# Nanobody substitutions at a loop and helix site on GloC

The site considered here on hydroxyacylglutathione hydrolase GloC, from a Candidatus Acetothermia bacterium, posed a mixed chemical problem. Its loops presented exposed backbone among acidic, basic and histidine side chains, while its helices set aromatic groups beside polar ones. A binder had to cover the nonpolar surface without leaving charges or hydrogen-bonding groups poorly paired.

Target sequence: MVFQVLETPGHTPGSVTFKSGGMLFTGDTLFAGSCGRTDFPGGDWRAMLASLKRLYELPGEFKVYPGHEWTTTLGDERRTNCFMRQALDEA

Starting nanobody (VHH) sequence: QVQLQESGGGLVQTGGSLRLSCKASGRTSSIQLMAWSRQAPGKQREFVASINWSGGSAYYSGSVKGRFTVSRDNAKETVYLQMNDLKPEDSAVYYCAAYAYPPDGSYDYIKTYWGRGTQVTVSS

This is the structural model for those sequences.
Amino acid sequence: MVFQVLETPGHTPGSVTFKSGGMLFTGDTLFAGSCGRTDFPGGDWRAMLASLKRLYELPGEFKVYPGHEWTTTLGDERRTNCFMRQALDEA
Amino acid sequence: QVQLQESGGGLVQTGGSLRLSCKASGRTSSIQLMAWSRQAPGKQREFVASINWSGGSAYYSGSVKGRFTVSRDNAKETVYLQMNDLKPEDSAVYYCAAYAYPPDGSYDYIKTYWGRGTQVTVSS
Repeated sequence: MVFQVLETPGHTPGSVTFKSGGMLFTGDTLFAGSCGRTDFPGGDWRAMLASLKRLYELPGEFKVYPGHEWTTTLGDERRTNCFMRQALDEA
Repeated sequence: QVQLQESGGGLVQTGGSLRLSCKASGRTSSIQLMAWSRQAPGKQREFVASINWSGGSAYYSGSVKGRFTVSRDNAKETVYLQMNDLKPEDSAVYYCAAYAYPPDGSYDYIKTYWGRGTQVTVSS
């Protein structure tokens, strides 16, 4: 099994997402219907939006495994997640 | 910690207008963004519009852009959805959502609070 590491800062400067096959392990970046908070030291809202846009733009469909809470799919989040919508519109 | 109360739904003719309201109460200083979503019978819930709590930037789905306007009244802690040129496909239960930082530092994500929804029915 091979994991690709994507830099997805926002919750922390070092936050990453692991990509393997049709799976994304999004840590504290993308959650079902939400995203990671950025109000702790080192958090950066503009970086979070850029990271969400990067995930939005990945080609294809992925099952999404956040660090906490429910799993989702990238297709569902592209359609319904208001933070992903904001990230796309502000670009 | 955040409570939401929607109002303003009802029955309206095609081409008509409605204005939905969503009053926030509780820990409202933690809100980052408020949003409207809708769900018609047998369909997935879909994003309609959102507005940042600070700065007031607004975002819309393609299906409502140009017809719907989201706005806020800071003094009333209320968000509105002005719906103009309504079509039968706009019929749905409309839900208000607030997205807020939890007070507990053990949570690493923005928490979502939902209202109970208000029905909008657009007749032909």

All structures, and all gains, losses and neutral effects described below, were computational estimates and not measurements. Residues are numbered sequentially along each chain, not by an antibody scheme. Each step altered the running best, initially the starting nanobody, and was compared with it.

## CDR3 and the loop around target R37

In step 1, the CDR3 substitution P102→F lost to the running best on predicted affinity. The backbone of P102 had hydrogen-bonded to target R37, whereas phenylalanine only grazed that residue. Binder D104 also lost its backbone hydrogen bond to R37, and binder I110 its contact with target W45. The bulky ring may have unsettled the loop, and proline was kept.

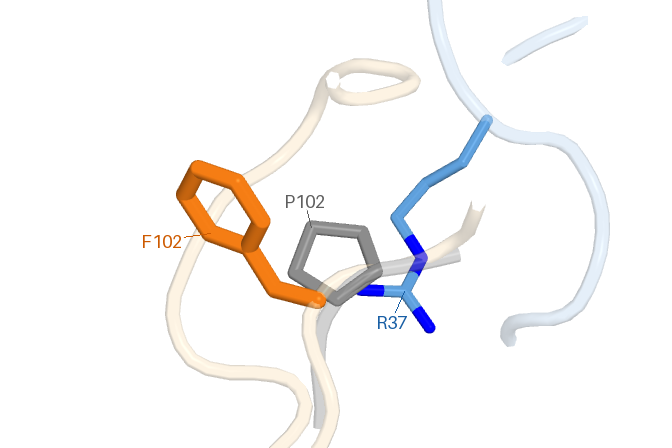
P102→F beside target R37, with the old side chain in gray, the new one in orange and target residues in blue, as in all close-ups. Each close-up shows one of several predicted models, with close polar atoms joined by dashes; the description keeps to bonds found in a majority of the models.

With Y101→N in CDR3 (step 2), the binder was predicted to bind more avidly. Asparagine still lay against target R37 and D39 but gave up the tyrosine's hydrogen bond to target T38, while binder N52 gained one to target Q86. A compact polar group may have suited these charged neighbors better than a ring, although the contacts did not establish this. N101 was carried forward.

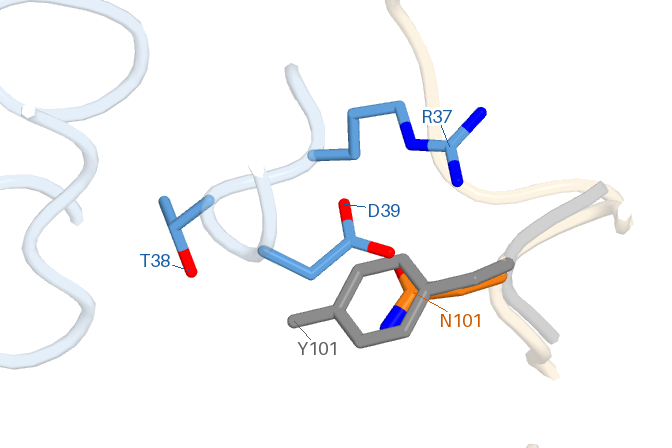
Y101→N with target R37, T38 and D39.

Introduced together into CDR3 in step 3, P102→D and D108→Q improved computed binding. Position 102 kept its backbone bond to target R37. D108 had placed a negative charge close to target D28, and glutamine removed that pairing, hydrogen-bonded to target H11 and reached target H68 while preserving the backbone bond to R37. Relief of repulsion plausibly outweighed the lost bonds of binder N52 to target Q86 and binder D104 to R37, but neither substitution was tested alone. Both entered the running best.

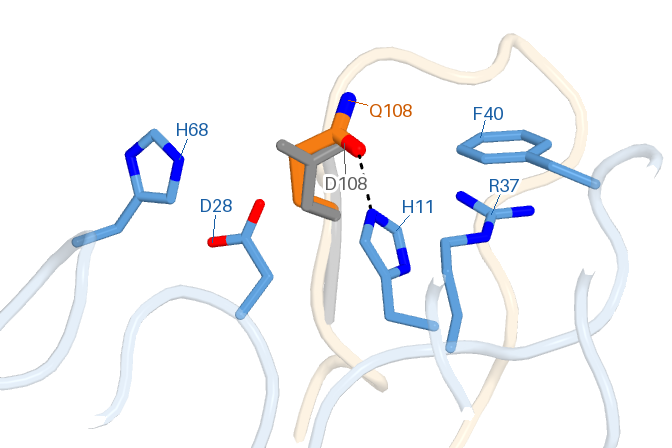
D108→Q with target H11, D28, R37, F40 and H68.

Step 4 paired Q32→R in CDR1 with Y107→D in CDR3, and the predicted result was worse. Where glutamine had brushed target W45 and F83, arginine rested on W45, and binder L33 lost its contact with F83. Position 107 still bonded to target R37 through its backbone. Weaker coverage of F83 may have contributed, but the substitutions could not be separated and neither was kept.

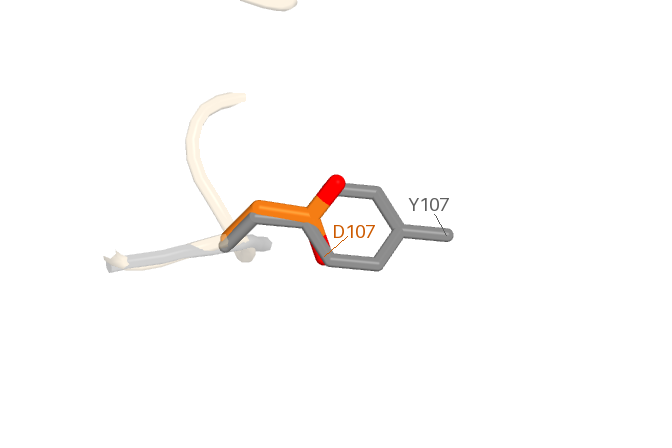
Y107→D, with no target residue close enough to be drawn.

Step 5 introduced D102→G, and modelled binding moved downward. The backbone bond to target R37 survived, and binder N101 and D104 gained hydrogen bonds to target D39 and R37, respectively. Framework residue Q44, however, lost its hydrogen bond to target R79. Glycine may have made the loop too flexible, a cost that contacts alone would not reveal. D102 stayed.

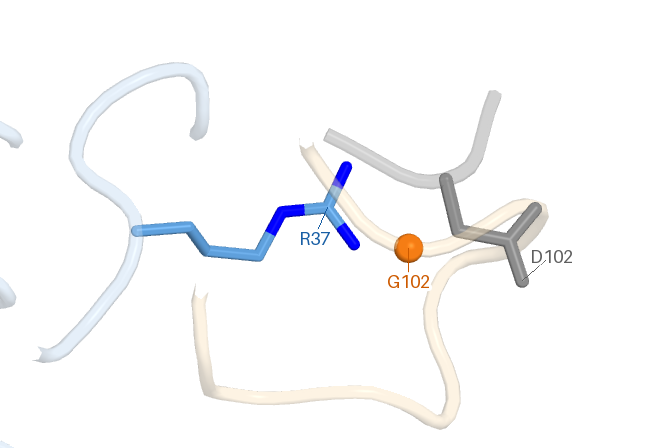
D102→G beside target R37.

With D102→V in step 6, the modelled complex seemed about as tightly bound as before. Valine retained the backbone bond to target R37, and binder D104 regained its own. The tie suggested that a negative charge was not required here, despite the nearby arginine. The running best was unchanged.

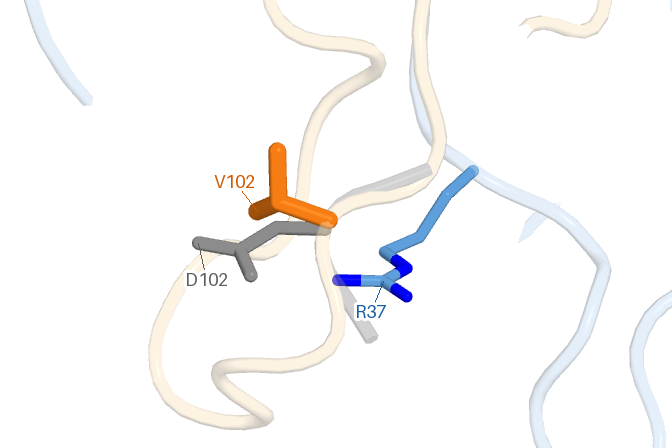
D102→V beside target R37.

The D102→E variant of step 7 roughly tied with the running best on predicted affinity. The longer acid made the same backbone bond to target R37 and added no contact, so aspartate remained. Position 102 appeared to act mainly through its backbone, tolerating several mid-sized side chains better than glycine or phenylalanine.

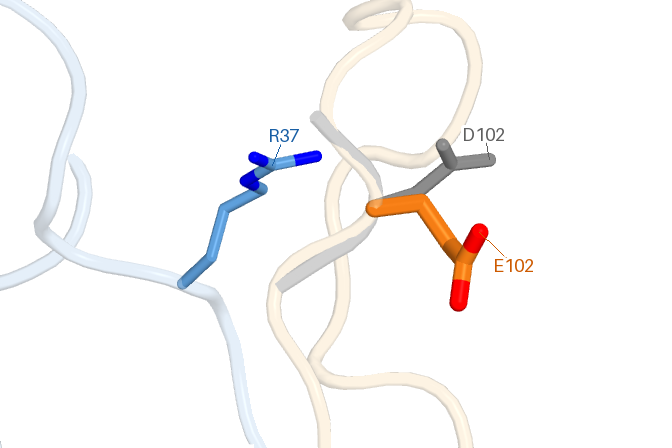
D102→E beside target R37.

## The helical face around target C82 and F83

With S50→T and Y59→G in CDR2 (step 8), the binder was expected to bind less avidly. Threonine sat more firmly against target C82 than serine had, and binder N52 recovered its hydrogen bond to target Q86. Y59, however, had covered target Q86, D89 and E90 and hydrogen-bonded to Q86 and E90, whereas glycine retained only a faint contact with D89. Removing the tyrosine was the likelier cause, though it was not isolated. The pair was discarded.

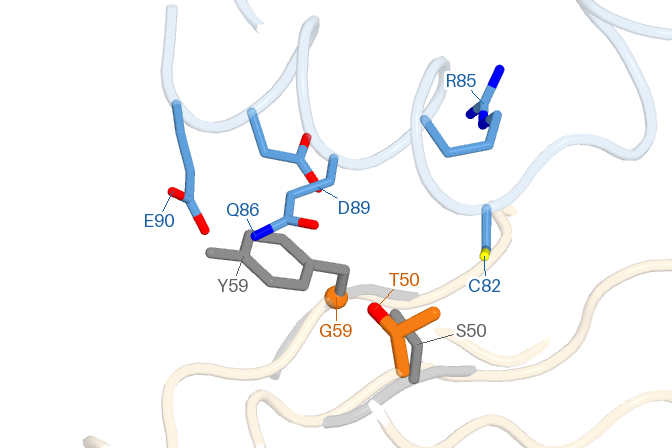
Y59→G and S50→T with target C82, R85, Q86, D89 and E90.

In step 9, the CDR3 substitutions Y99→M and Y107→Q impaired predicted binding. Methionine lay against target C82 and F83 as tyrosine had, and position 107 kept its backbone bond to target R37. These unchanged contacts did not explain the decline, and both tyrosines were retained.

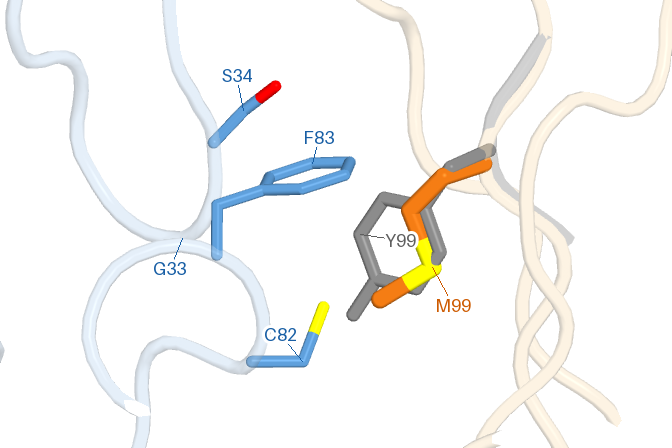
Y99→M with target G33, S34, C82 and F83.

For Y99→R alone, in step 10, the computed outcome was far worse. Arginine stayed against target F83 and hydrogen-bonded to the backbone of target G33, but lost contact with target C82. The new bond probably could not repay the cost of placing a charge on this nonpolar patch. Y99 remained, its ring apparently better matched to that surface.

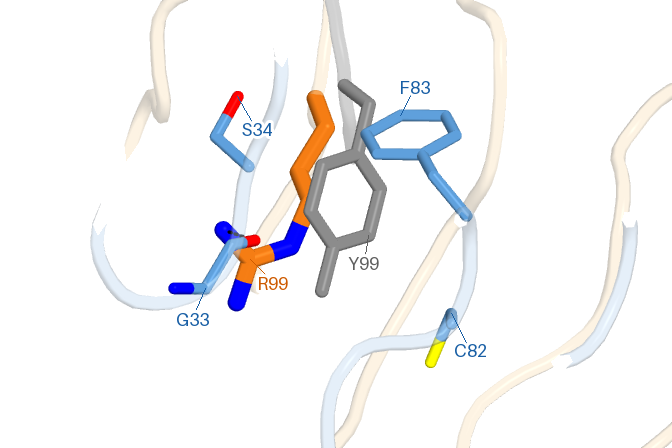
Y99→R with target G33, S34, C82 and F83.

## The junction of target loop and helices

Step 11 made the CDR3 substitution I110→W, and predicted binding fell sharply. Isoleucine had fitted against target R37, W45 and F83 while its backbone bonded to target S34 and C35. Tryptophan kept those bonds, added side-chain contacts with target C35 and D39, and hydrogen-bonded to the backbone of target G36. Yet it lost W45, and binder N101 no longer rested on D39. The indole seemed too large for the space, and it was not adopted.

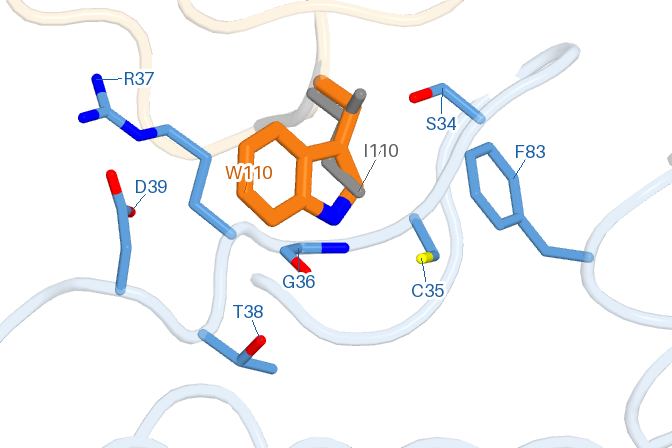
I110→W with target S34, C35, G36, R37, T38, D39 and F83.

With S57→G in CDR2 and I110→S (step 12), the modelled complex seemed much more loosely bound. Position 57 had no persistent target contact in either form. S110 preserved the backbone bonds to target S34 and C35 but lost the packing against target R37, W45 and F83. Leaving that surface uncovered was the probable cause, although the glycine might have contributed. Neither was kept.

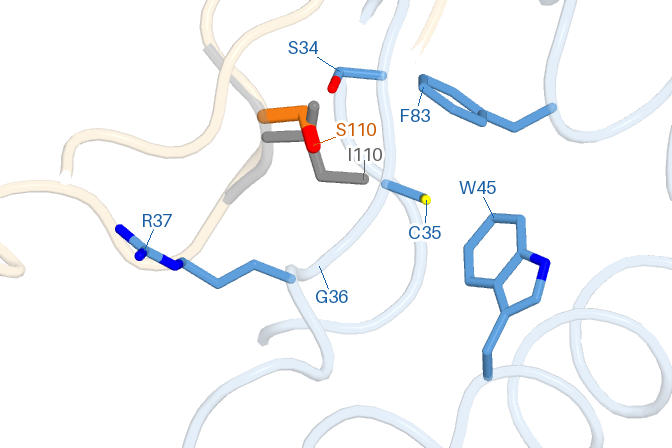
I110→S with target S34, C35, G36, R37, W45 and F83.

In step 13, the variant combining L33→F in CDR1 with S50→P in CDR2 lost heavily on predicted affinity. Leucine had contacted target C82 and F83, and phenylalanine exchanged C82 for target W45. Proline lost the serine's marginal contact with C82, and binder Y59 lost its hydrogen bond to target E90. Either crowding by the ring or distortion of the strand by proline could have been responsible, and both were dropped.

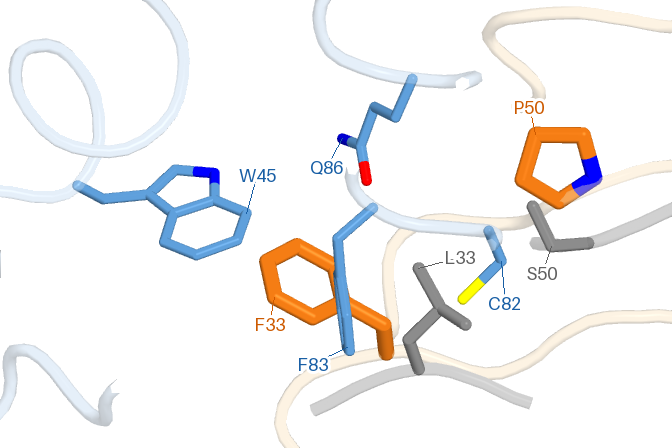
L33→F and S50→P with target W45, C82, F83 and Q86.

With Y109→R and I110→V in CDR3 (step 14), the binder was predicted to bind far less avidly. R109 still lay against target F31 and E69, replacing the tyrosine's hydrogen bond to E69 with a salt bridge. V110 kept its backbone bonds and contacted target C35, R37 and F83, but, like tryptophan and serine there, missed target W45. The salt bridge did not rescue the pair, whose separate effects remained unknown. Y109 and I110 stayed.

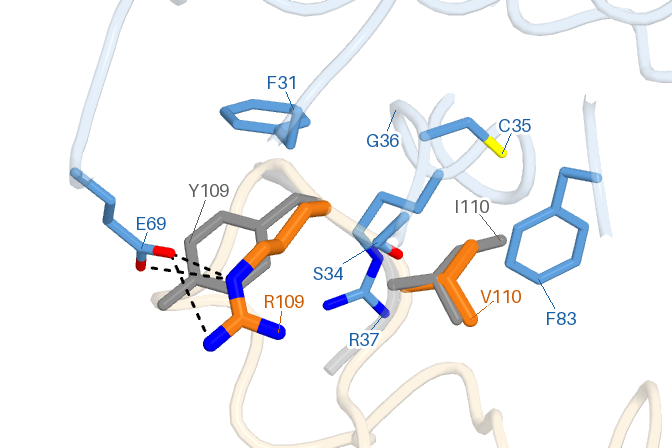
I110→V and Y109→R with target F31, S34, C35, G36, R37, E69 and F83.

## The margins of the interface

Introduced into CDR2 in step 15, N52→I impaired computed binding. Asparagine had lightly touched target Q86 and E90, and isoleucine only brushed Q86. A hydrocarbon side chain probably suited this polar edge poorly, although the contact change was small. N52 was retained.

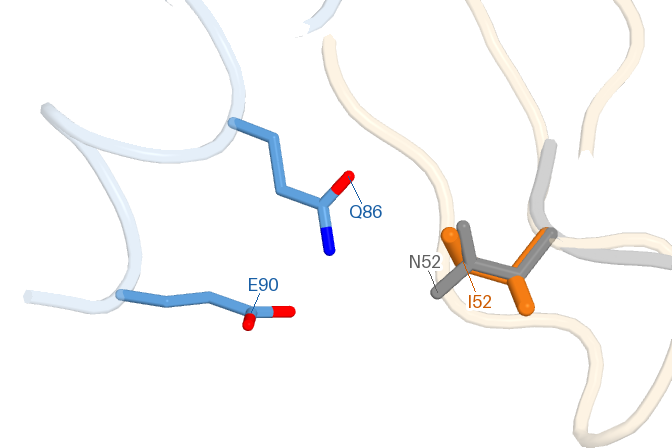
N52→I with target Q86 and E90.

For G105→P in CDR3 (step 16), the prediction was essentially neutral. Glycine had skimmed target R37 and F40, while proline settled against F40 and binder D104 regained its backbone bond to R37. These additions brought no evident benefit, and glycine remained.

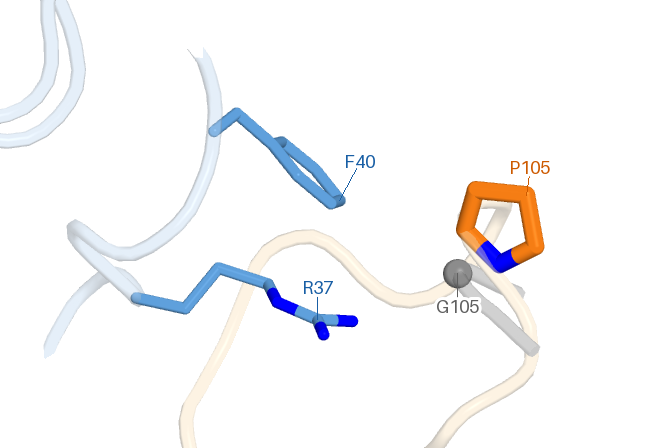
G105→P with target R37 and F40.

Step 17 combined L33→N in CDR1 with T112→P in CDR3, and modelled binding moved upward. Asparagine kept the leucine's contact with target F83 but not that with target C82. Proline made no persistent target contact, where threonine had grazed target G33 and S34. The contacts did not account for the gain. Proline might have steadied the base of CDR3, but neither substitution was isolated, and both were kept.

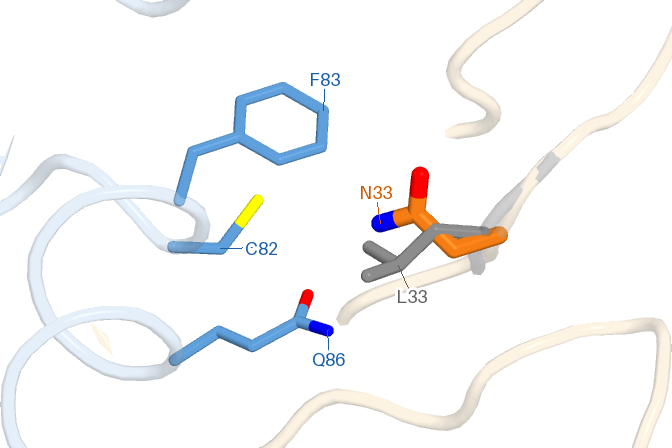
L33→N with target C82, F83 and Q86.

## The assembled interface

The best design overall emerged from step 17 and carried L33→N, Y101→N, P102→D, D108→Q and T112→P. It was predicted to bind far better than the starting nanobody, and its interface was modelled with confidence.

Final nanobody sequence: QVQLQESGGGLVQTGGSLRLSCKASGRTSSIQNMAWSRQAPGKQREFVASINWSGGSAYYSGSVKGRFTVSRDNAKETVYLQMNDLKPEDSAVYYCAAYANDPDGSYQYIKPYWGRGTQVTVSS

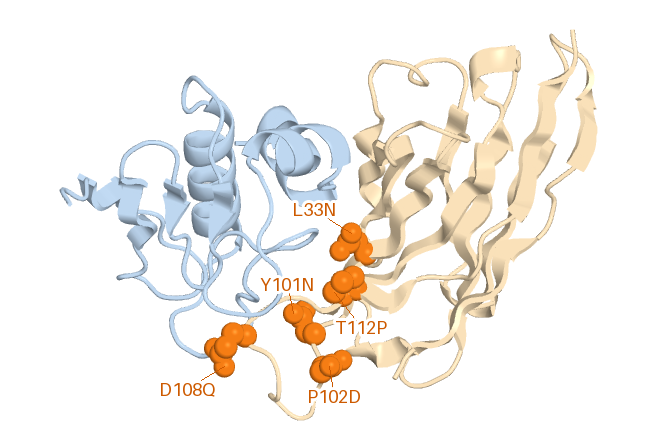
The whole final complex, with the target in pale blue, the binder in pale orange and side chains that differ from the start as orange spheres.

## What the predictions favored at this site

The predictions favored a CDR3 whose backbone engaged target R37 through positions 102, 107 and 108, and target S34 and C35 through position 110. They preferred isoleucine at 110, spanning target R37, W45 and F83, and tyrosine at 99, against target C82 and F83. A compact amide suited position 101, while 102 accepted aspartate, glutamate or valine.

Evidence from paired substitutions was less direct. It supported neutral glutamine at 108 beside target H11 and D28, tyrosine at 109 against target F31 and E69, tyrosine at 59 along target Q86, D89 and E90, and N33 together with P112. Framework residues completed the modelled interface, with F47 against target T80, C82 and R85 and Q44 hydrogen-bonded to target R79.

The predictions argued against arginine at 99, tryptophan at 110, glycine or phenylalanine at 102 and isoleucine at 52, and less directly against a smaller side chain at 110 or an acid facing target D28. Added hydrogen bonds or a salt bridge did not by themselves signal stronger predicted binding, which seemed to depend more on side chains matching the size and polarity of the surface they covered.